# Fitting a nanobody to an enamine/imine deaminase

Let's begin with a lysine. It sat on a strand of our target, the enamine/imine deaminase of Mycobacteroides salmoniphilum, offering a partner a positive charge, a long aliphatic stem and an accessible backbone. Facing it was a 122-residue nanobody. All the structures and outcomes you'll hear about were predicted by a model, and none was tested experimentally.

The target: MVDIHYGPLWKYKGRTGYAEYVETSAVAGTLYISGQAGYSSSGELPKKDMRTQIRNTFANIARLLKAANYPTNHVIKIHIYVTDMERALEAYDEVTEGLQQWGAAPTSVMTEVSRLASPDMLCEIEAVAVR

The starting nanobody: QVQLQESGGGLVQAGGSLRLSCAASGNISSDDAMGWYRQAPGKEREFVAGIISNRITSYADSVKGRFTISRDNAKNTVYLQMNSLKPEDTAVYYCAVYTEDGKLSENTASYWGQGTQVTVSS

The predicted pose of the binder on its target:
Amino acid sequence: MVDIHYGPLWKYKGRTGYAEYVETSAVAGTLYISGQAGYSSSGELPKKDMRTQIRNTFANIARLLKAANYPTNHVIKIHIYVTDMERALEAYDEVTEGLQQWGAAPTSVMTEVSRLASPDMLCEIEAVAVR
Amino acid sequence: QVQLQESGGGLVQAGGSLRLSCAASGNISSDDAMGWYRQAPGKEREFVAGIISNRITSYADSVKGRFTISRDNAKNTVYLQMNSLKPEDTAVYYCAVYTEDGKLSENTASYWGQGTQVTVSS
Repeated sequence: MVDIHYGPLWKYKGRTGYAEYVETSAVAGTLYISGQAGYSSSGELPKKDMRTQIRNTFANIARLLKAANYPTNHVIKIHIYVTDMERALEAYDEVTEGLQQWGAAPTSVMTEVSRLASPDMLCEIEAVAVR
Repeated sequence: QVQLQESGGGLVQAGGSLRLSCAASGNISSDDAMGWYRQAPGKEREFVAGIISNRITSYADSVKGRFTISRDNAKNTVYLQMNSLKPEDTAVYYCAVYTEDGKLSENTASYWGQGTQVTVSS
């Protein structure tokens, strides 16, 4: 059975932001999830809406985890790519809410990039989970 | 103001168990994080366990697998179940509450309890 041990936690408004480190042992499988964007379930990308794109991205990752039969609280690493750091920081509570819904405290980094693959993409998140 | 009262300390033989409680009163939210620290004689106060969102926990390496932190949000009470106790667990155990955002550490704790003594005899 996989063992996931969190290092020191970071908190934002009662929610976990990330862990300083995550140690895993007895890993039977690793799932690498390609960067997901903020497309809605109908396939639309909410233009100029960082908050909704972040929320949708977490939902999209959760859907992939379920399809692959990995629990959401087994996500151990995320990397958040954004095109506007100020807008992303204003919306960071969407990140911590998504993590809380997952029940996970992965290691995390958020990086501003000049562009993502589509001009309307404001964020993209890649993830790693274990079991 | 938040006031913290630890209880459940005492004398126990090595290999035994104790359950510490910390009741928080005053202006506290279920969103506030809580944790446990300990200080042995002549040593610095050290992190033992922390809990955010009633589910996400972190433990010092020296206690993982033996200690379990939990929280009852209805009572604003945090617990520390201590199993397989060792003489090196002897210390005063302190409850902490974190009302500010940031890293959960000794330096960021907003309120502290008065402490409860745990003594583990060999």

Numbering runs sequentially along each chain, not by an antibody scheme. Our lysine was the target's K11, and the binder's CDR3 ran alongside it, backbone to backbone. CDR2 covered the target's L9 and reached toward Q100 on a helix, while CDR1 approached K11 and G14.

A script chose the mutations, all in the binder. Each variant was compared with the best design so far, which I'll call the parent.

## 1. Positions 53 and 104

We started with S to T at position 53 and L to W at position 104. Honestly, this mutant looked like a step backward in the prediction. In the parent, S53 hydrogen-bonded to the target's Q100 and G14 backbone, while L104 paired backbones with L9 and leaned on K11. The variant could not be placed reliably. Added bulk may have been the trouble, but at which position we couldn't say, and the parent stayed.

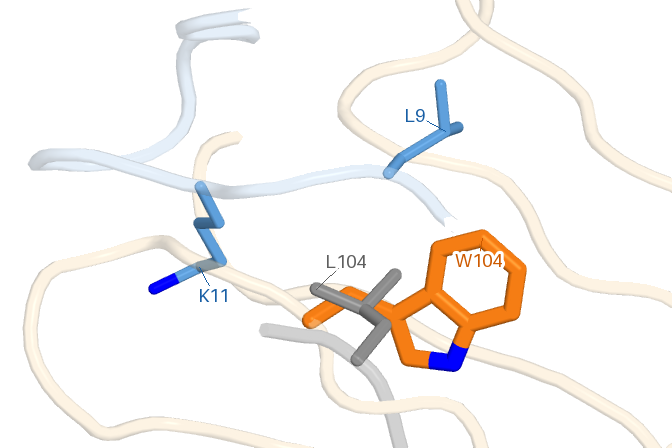
L to W at position 104 near the target's L9 and K11, laid onto the parent's pose, with the old side chain gray, the new one orange and target residues blue. In every panel, a dashed line is a polar contact in that particular model; the text counts only contacts that most of the models share.

## 2. Position 103

Next came K to V at position 103, in CDR3, and the computed verdict was stabilizing for binding. The lysine had lain against the target's P8, W10 and E20; valine kept W10 and E20. Elsewhere, the binder's S53 lost its hydrogen bonds and L104 its side-chain contact with K11, so the contacts hardly explained the gain. Perhaps valine's preference for extended backbone suited a residue between two backbone-paired neighbors. This became the parent.

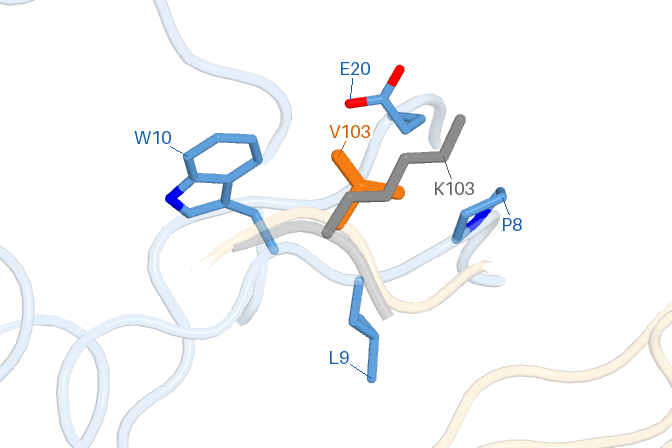
K to V at position 103, with the target's P8, L9, W10 and E20.

## 3. Positions 52 and 101

What I to A at position 52 and D to I at position 101 produced was much weaker predicted binding. I52 had rested against the target's L9, K11, R15 and T16. D101 had made a salt bridge with K11 and a hydrogen bond to the K13 backbone. Alanine gave up hydrophobic surface, isoleucine gave up the charge, and no dependable pose emerged. Either loss might have sufficed, and neither mutation was kept.

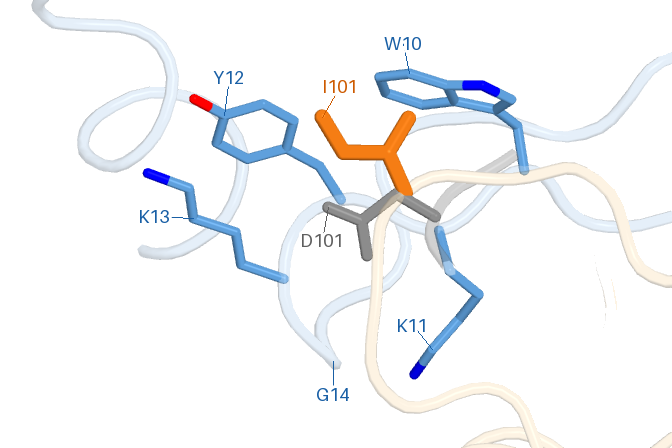
D to I at position 101, with the target's W10 through G14.

## 4. Positions 52 and 59

The mutant with I to V at position 52 and Y to W at position 59 looked, in the model, like a wash. Valine lost the target's K11 but held L9, R15 and T16. Tryptophan kept the backbone hydrogen bond to the target's H5 and engaged that histidine further, while the binder's K64 stopped resting on it. Gains and losses may have cancelled. The parent stood.

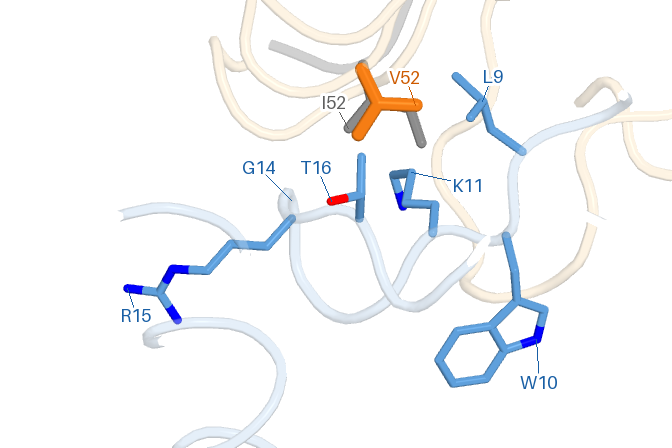
I to V at position 52, with the target's L9, K11, R15 and T16.

## 5. Positions 56 and 59

For I to Y at position 56 with Y to T at position 59, the predicted verdict was strongly stabilizing. Isoleucine had touched the target's Y6, L9, T16 and G103. Tyrosine retained only T16, but added a hydrogen bond to the backbone of the target's Q100, plausibly through its hydroxyl. T59 preserved the backbone bond to H5, and the binder's D31 replaced its E100 as a backbone partner of K11.

It's tempting to credit the tyrosine, but the mutations were never separated. Both went into the new parent.

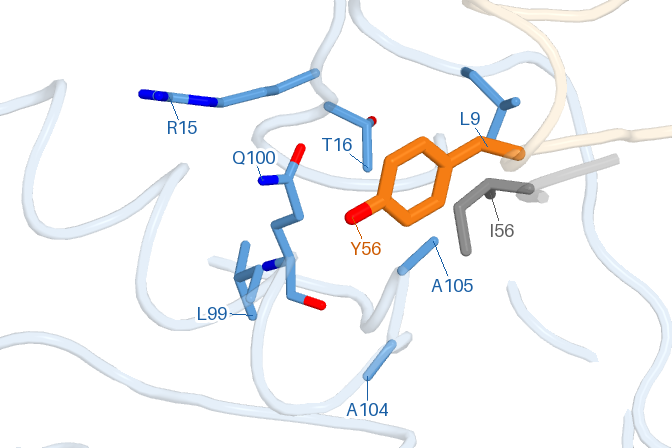
I to Y at position 56, with the target's L9, T16, L99, Q100 and A105.

## 6. Positions 30 and 58

S to N at position 30 and S to Y at position 58 produced far weaker modelled binding. S30 had only grazed the target's G14, and asparagine found no lasting partner. S58 had nestled against Y6, G7 and L9, hydrogen-bonding to the G7 backbone; tyrosine lost that bond and lay on P8 and L9. The binder's T59 also let go of H5, and K64 lost its salt bridge to E23. I suspect the ring pried this edge open, though it wasn't tried alone. We kept the parent.

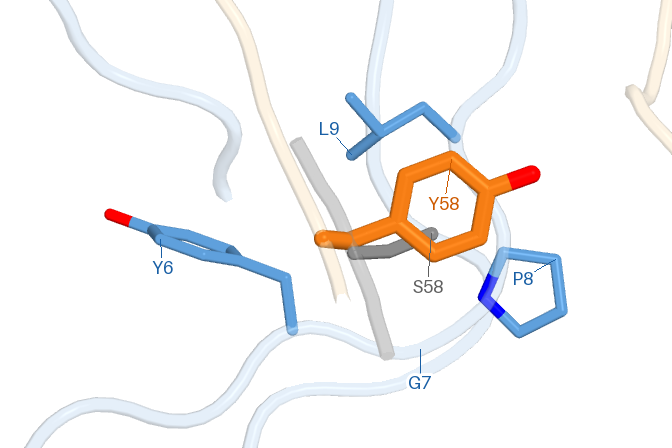
S to Y at position 58, with the target's Y6, G7, P8 and L9.

## 7. Position 33

Honestly, the mutant with A to L at position 33 looked like a big step backward for predicted binding. This CDR1 alanine had sat directly against the target's K11, and with leucine the model found no convincing arrangement. There was probably room for a methyl group and little else, so alanine stayed.

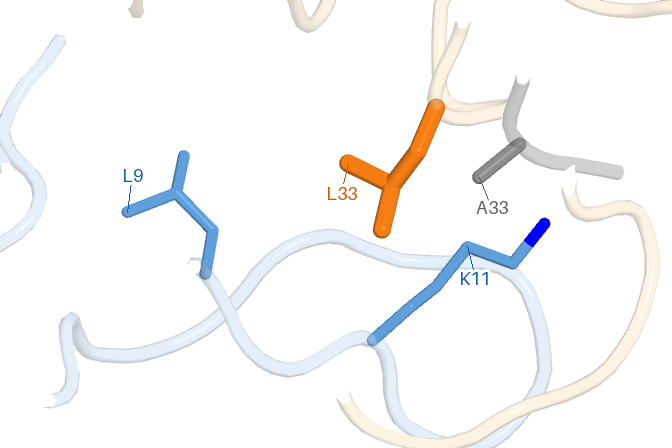
A to L at position 33, with the target's L9 and K11.

## 8. Position 53

The change here was S to L at position 53, and the computed verdict was strongly destabilizing. In this parent the serine merely brushed the target's G14, whereas leucine pressed against G14, R15 and Q100. But look at the neighbors: the binder's D31 lost K11 and K13, and I52 lost G14. Leucine seemed to gain its contacts by displacing others, and serine remained.

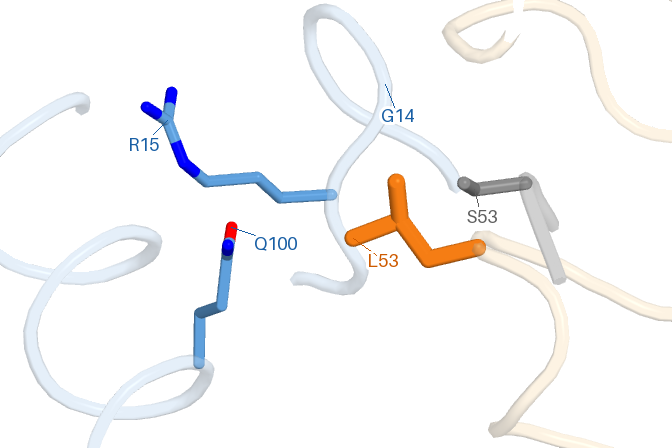
S to L at position 53, with the target's G14, R15 and Q100.

## 9. Position 104

What L to F at position 104 produced was much weaker predicted binding, with no trustworthy pose. Leucine had fitted against the target's L9 and K11 while pairing backbones with L9. Phenylalanine is hydrophobic too, but its rigid ring probably didn't fit, which would agree with the earlier tryptophan variant. Leucine stayed.

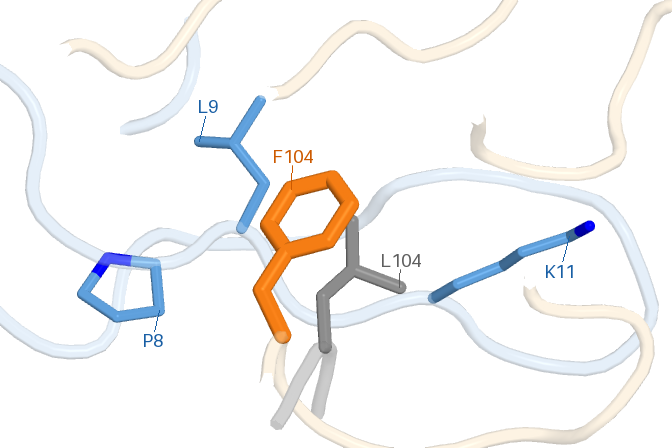
L to F at position 104, with the target's P8, L9 and K11.

## 10. Position 98

The mutant with Y to Q at position 98 looked like a major setback in the model. Tyrosine had made only glancing contact with the target's K11, yet the variant had no reliable placement. So small a contact didn't explain that; perhaps the ring supported CDR3 from within. The parent was retained.

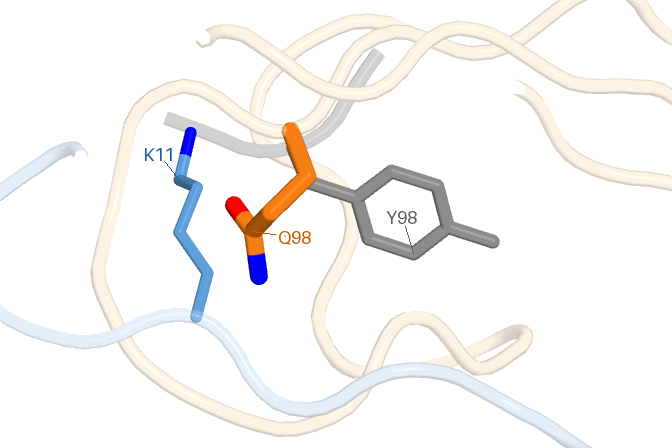
Y to Q at position 98, with the target's K11.

## 11. Position 57

For T to L at position 57, the verdict was destabilizing for predicted binding. Both residues only skimmed the target's Y6 and L9. On either side, though, the binder's Y56 lost its bond to the Q100 backbone, and S58 traded close contact with G7 for a bond to the Y6 backbone. Threonine may have helped hold CDR2 in shape, and it stayed.

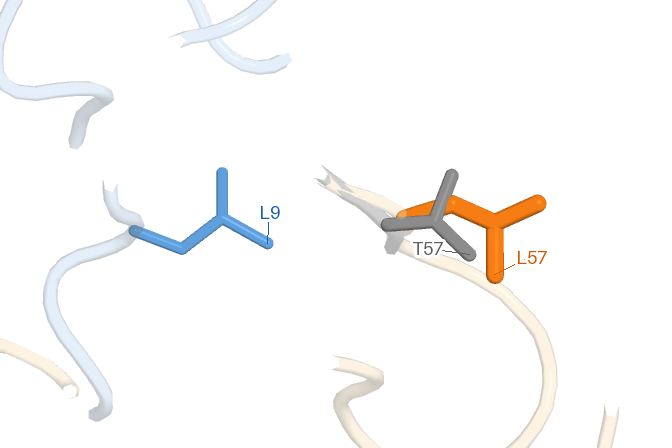
T to L at position 57, with the target's L9.

## 12. Position 31

D to Q at position 31 produced essentially unaltered binding, as modelled. Glutamine kept the backbone hydrogen bond to the target's K11 and the contact with K13, and added G14, while the binder's L104 lost its side-chain contact with L9. Apparently the negative charge mattered little here. With nothing gained, the parent stood.

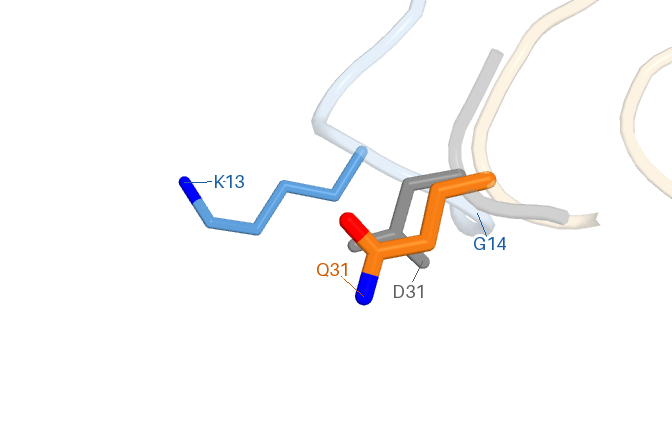
D to Q at position 31, with the target's K13 and G14.

## 13. Position 102

Frankly, the mutant with G to I at position 102 looked far worse in the prediction. Glycine had paired its backbone with that of the target's K11, and with isoleucine no credible pose remained. Glycine permits close approaches and backbone angles that a branched residue resists, and either could have mattered. We kept it.

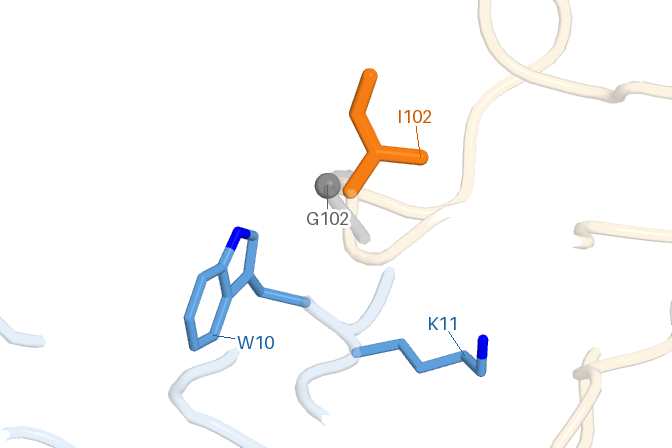
G to I at position 102, with the target's W10 and K11.

## 14. Position 52

Now I to V at position 52 came alone, and the computed verdict was destabilizing. Valine held the target's L9, R15 and T16 but lost K11 and G14. The binder's D31 lost K11 and K13, and Y56 shifted its bond from Q100 to L99. Isoleucine's extra carbon seemed to help fill this spot, so it stayed. In the earlier neutral variant, W59 or the different parent may have masked the cost.

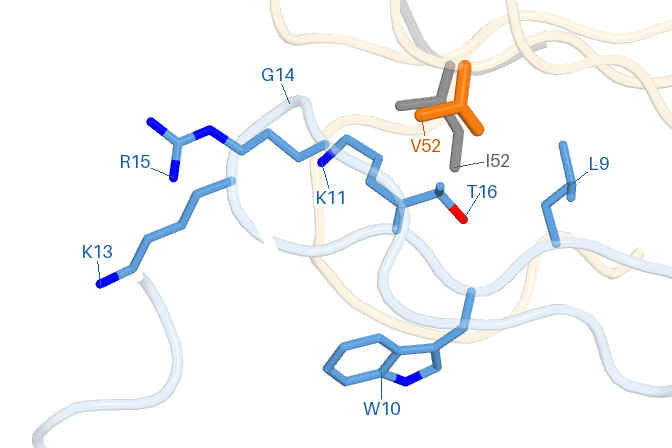
I to V at position 52, with the target's L9, K11, G14, R15 and T16.

## 15. Position 58

What S to D at position 58 produced was far weaker predicted binding, and no pose we could trust. Serine had fitted against the target's Y6, G7 and L9, bonding to the G7 backbone. Aspartate is larger, charged and normally unable to donate a side-chain hydrogen bond. Together with the tyrosine variant, this suggested a spot for something small and neutral. Serine was retained.

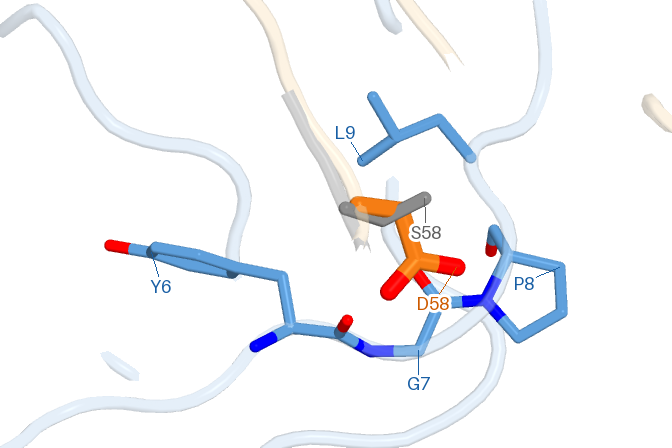
S to D at position 58, laid onto the parent's pose, with the target's Y6, G7, P8 and L9.

## 16. Position 32

Honestly, the mutant with D to E at position 32 looked like a large step backward in the model. Aspartate had scarcely reached the target's K11, and the longer glutamate formed a salt bridge with it. However, the binder's D31 lost K11 and K13, and I52 lost G14, just as with leucine at position 53. The new bridge may have come at the price of shifting CDR1. The parent stayed.

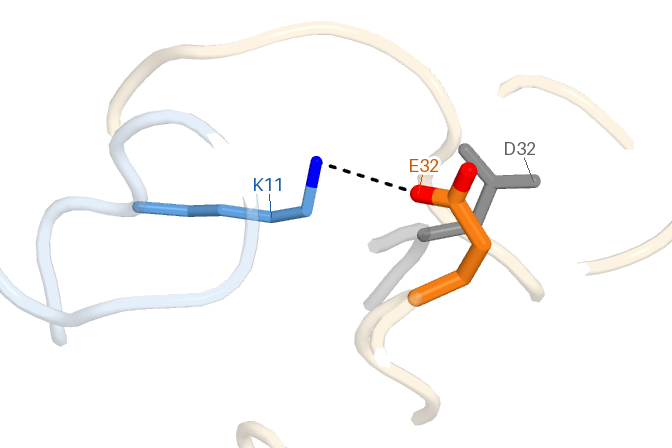
D to E at position 32, with the target's K11.

## 17. Position 55

For R to Y at position 55, the predicted verdict was stabilizing. Arginine had hardly touched the target's Q100. Tyrosine settled against the target's G103 and hydrogen-bonded to its backbone, while the binder's Y56 gained a bond to the L99 backbone and contact with A105. Glycine leaves the main chain exposed, which probably suited a flat ring with a hydroxyl. This became the parent.

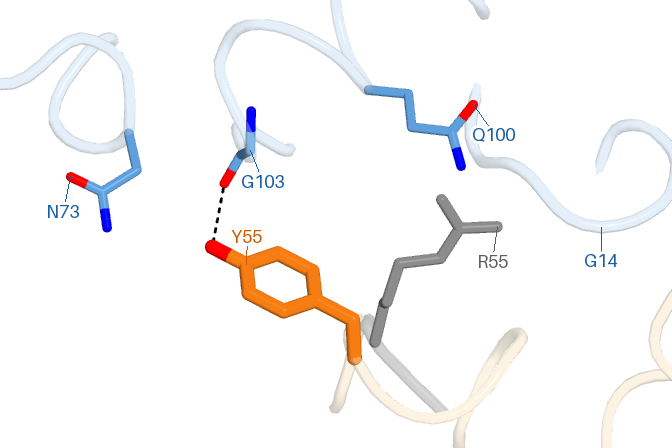
R to Y at position 55, with the target's G14, N73, Q100 and G103.

## 18. Position 52

I to P at position 52 produced much weaker computed binding. Isoleucine had been surrounded by the target's L9, K11, G14 and R15, and the proline variant could not be positioned with confidence. Like alanine and valine, proline offered less reach, and it may also have distorted CDR2. Isoleucine stayed.

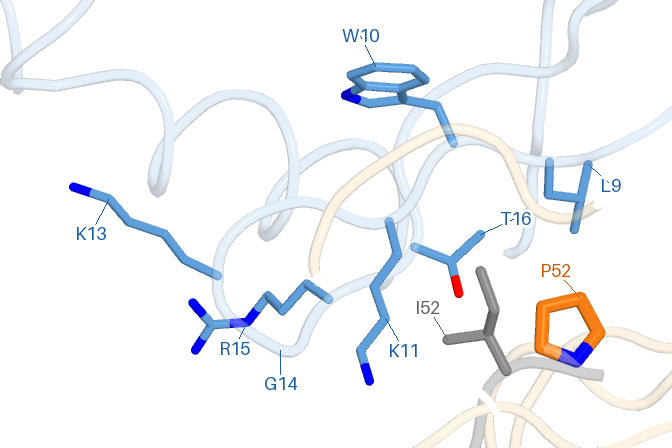
I to P at position 52, with the target's L9, K11, G14, R15 and T16.

## What this target wanted

The best design was variant 17, with a confidently modelled interface and predicted binding far better than the start. It carried R to Y at position 55, I to Y at position 56, Y to T at position 59 and K to V at position 103.

Its sequence: QVQLQESGGGLVQAGGSLRLSCAASGNISSDDAMGWYRQAPGKEREFVAGIISNYYTSTADSVKGRFTISRDNAKNTVYLQMNSLKPEDTAVYYCAVYTEDGVLSENTASYWGQGTQVTVSS

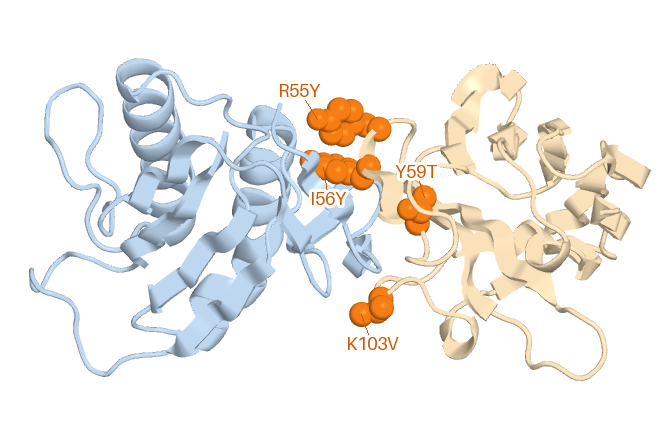
The whole final complex, with the target pale blue, the binder pale orange and side chains that differ from the start as orange spheres.

So what should you take home? The predictions favored a close fit around the target's L9 and K11. That meant backbone bonds from the binder's D31, G102 and L104, with glycine at 102, a small residue at 33, and the aliphatic I52 and L104. D101 supplied salt bridges to K11 and K13, though it was never changed alone. Beside the target's W10, valine was preferred to lysine.

At the edges, the predictions favored tyrosines at binder positions 55 and 56, bonding to the target's backbone at L99, Q100 and G103, with only Y55 tried in isolation. On the other side, the small, neutral S58 bonded to G7, T59 held H5, and K64 paired with E23.

They argued against more bulk at binder positions 33, 53, 58, 102 and 104, charge at 58, and shorter side chains at 52. They also favored leaving D32, T57 and Y98 alone, however light their contacts. In these models, a new contact was worth little if it unsettled those already around the target's lysine.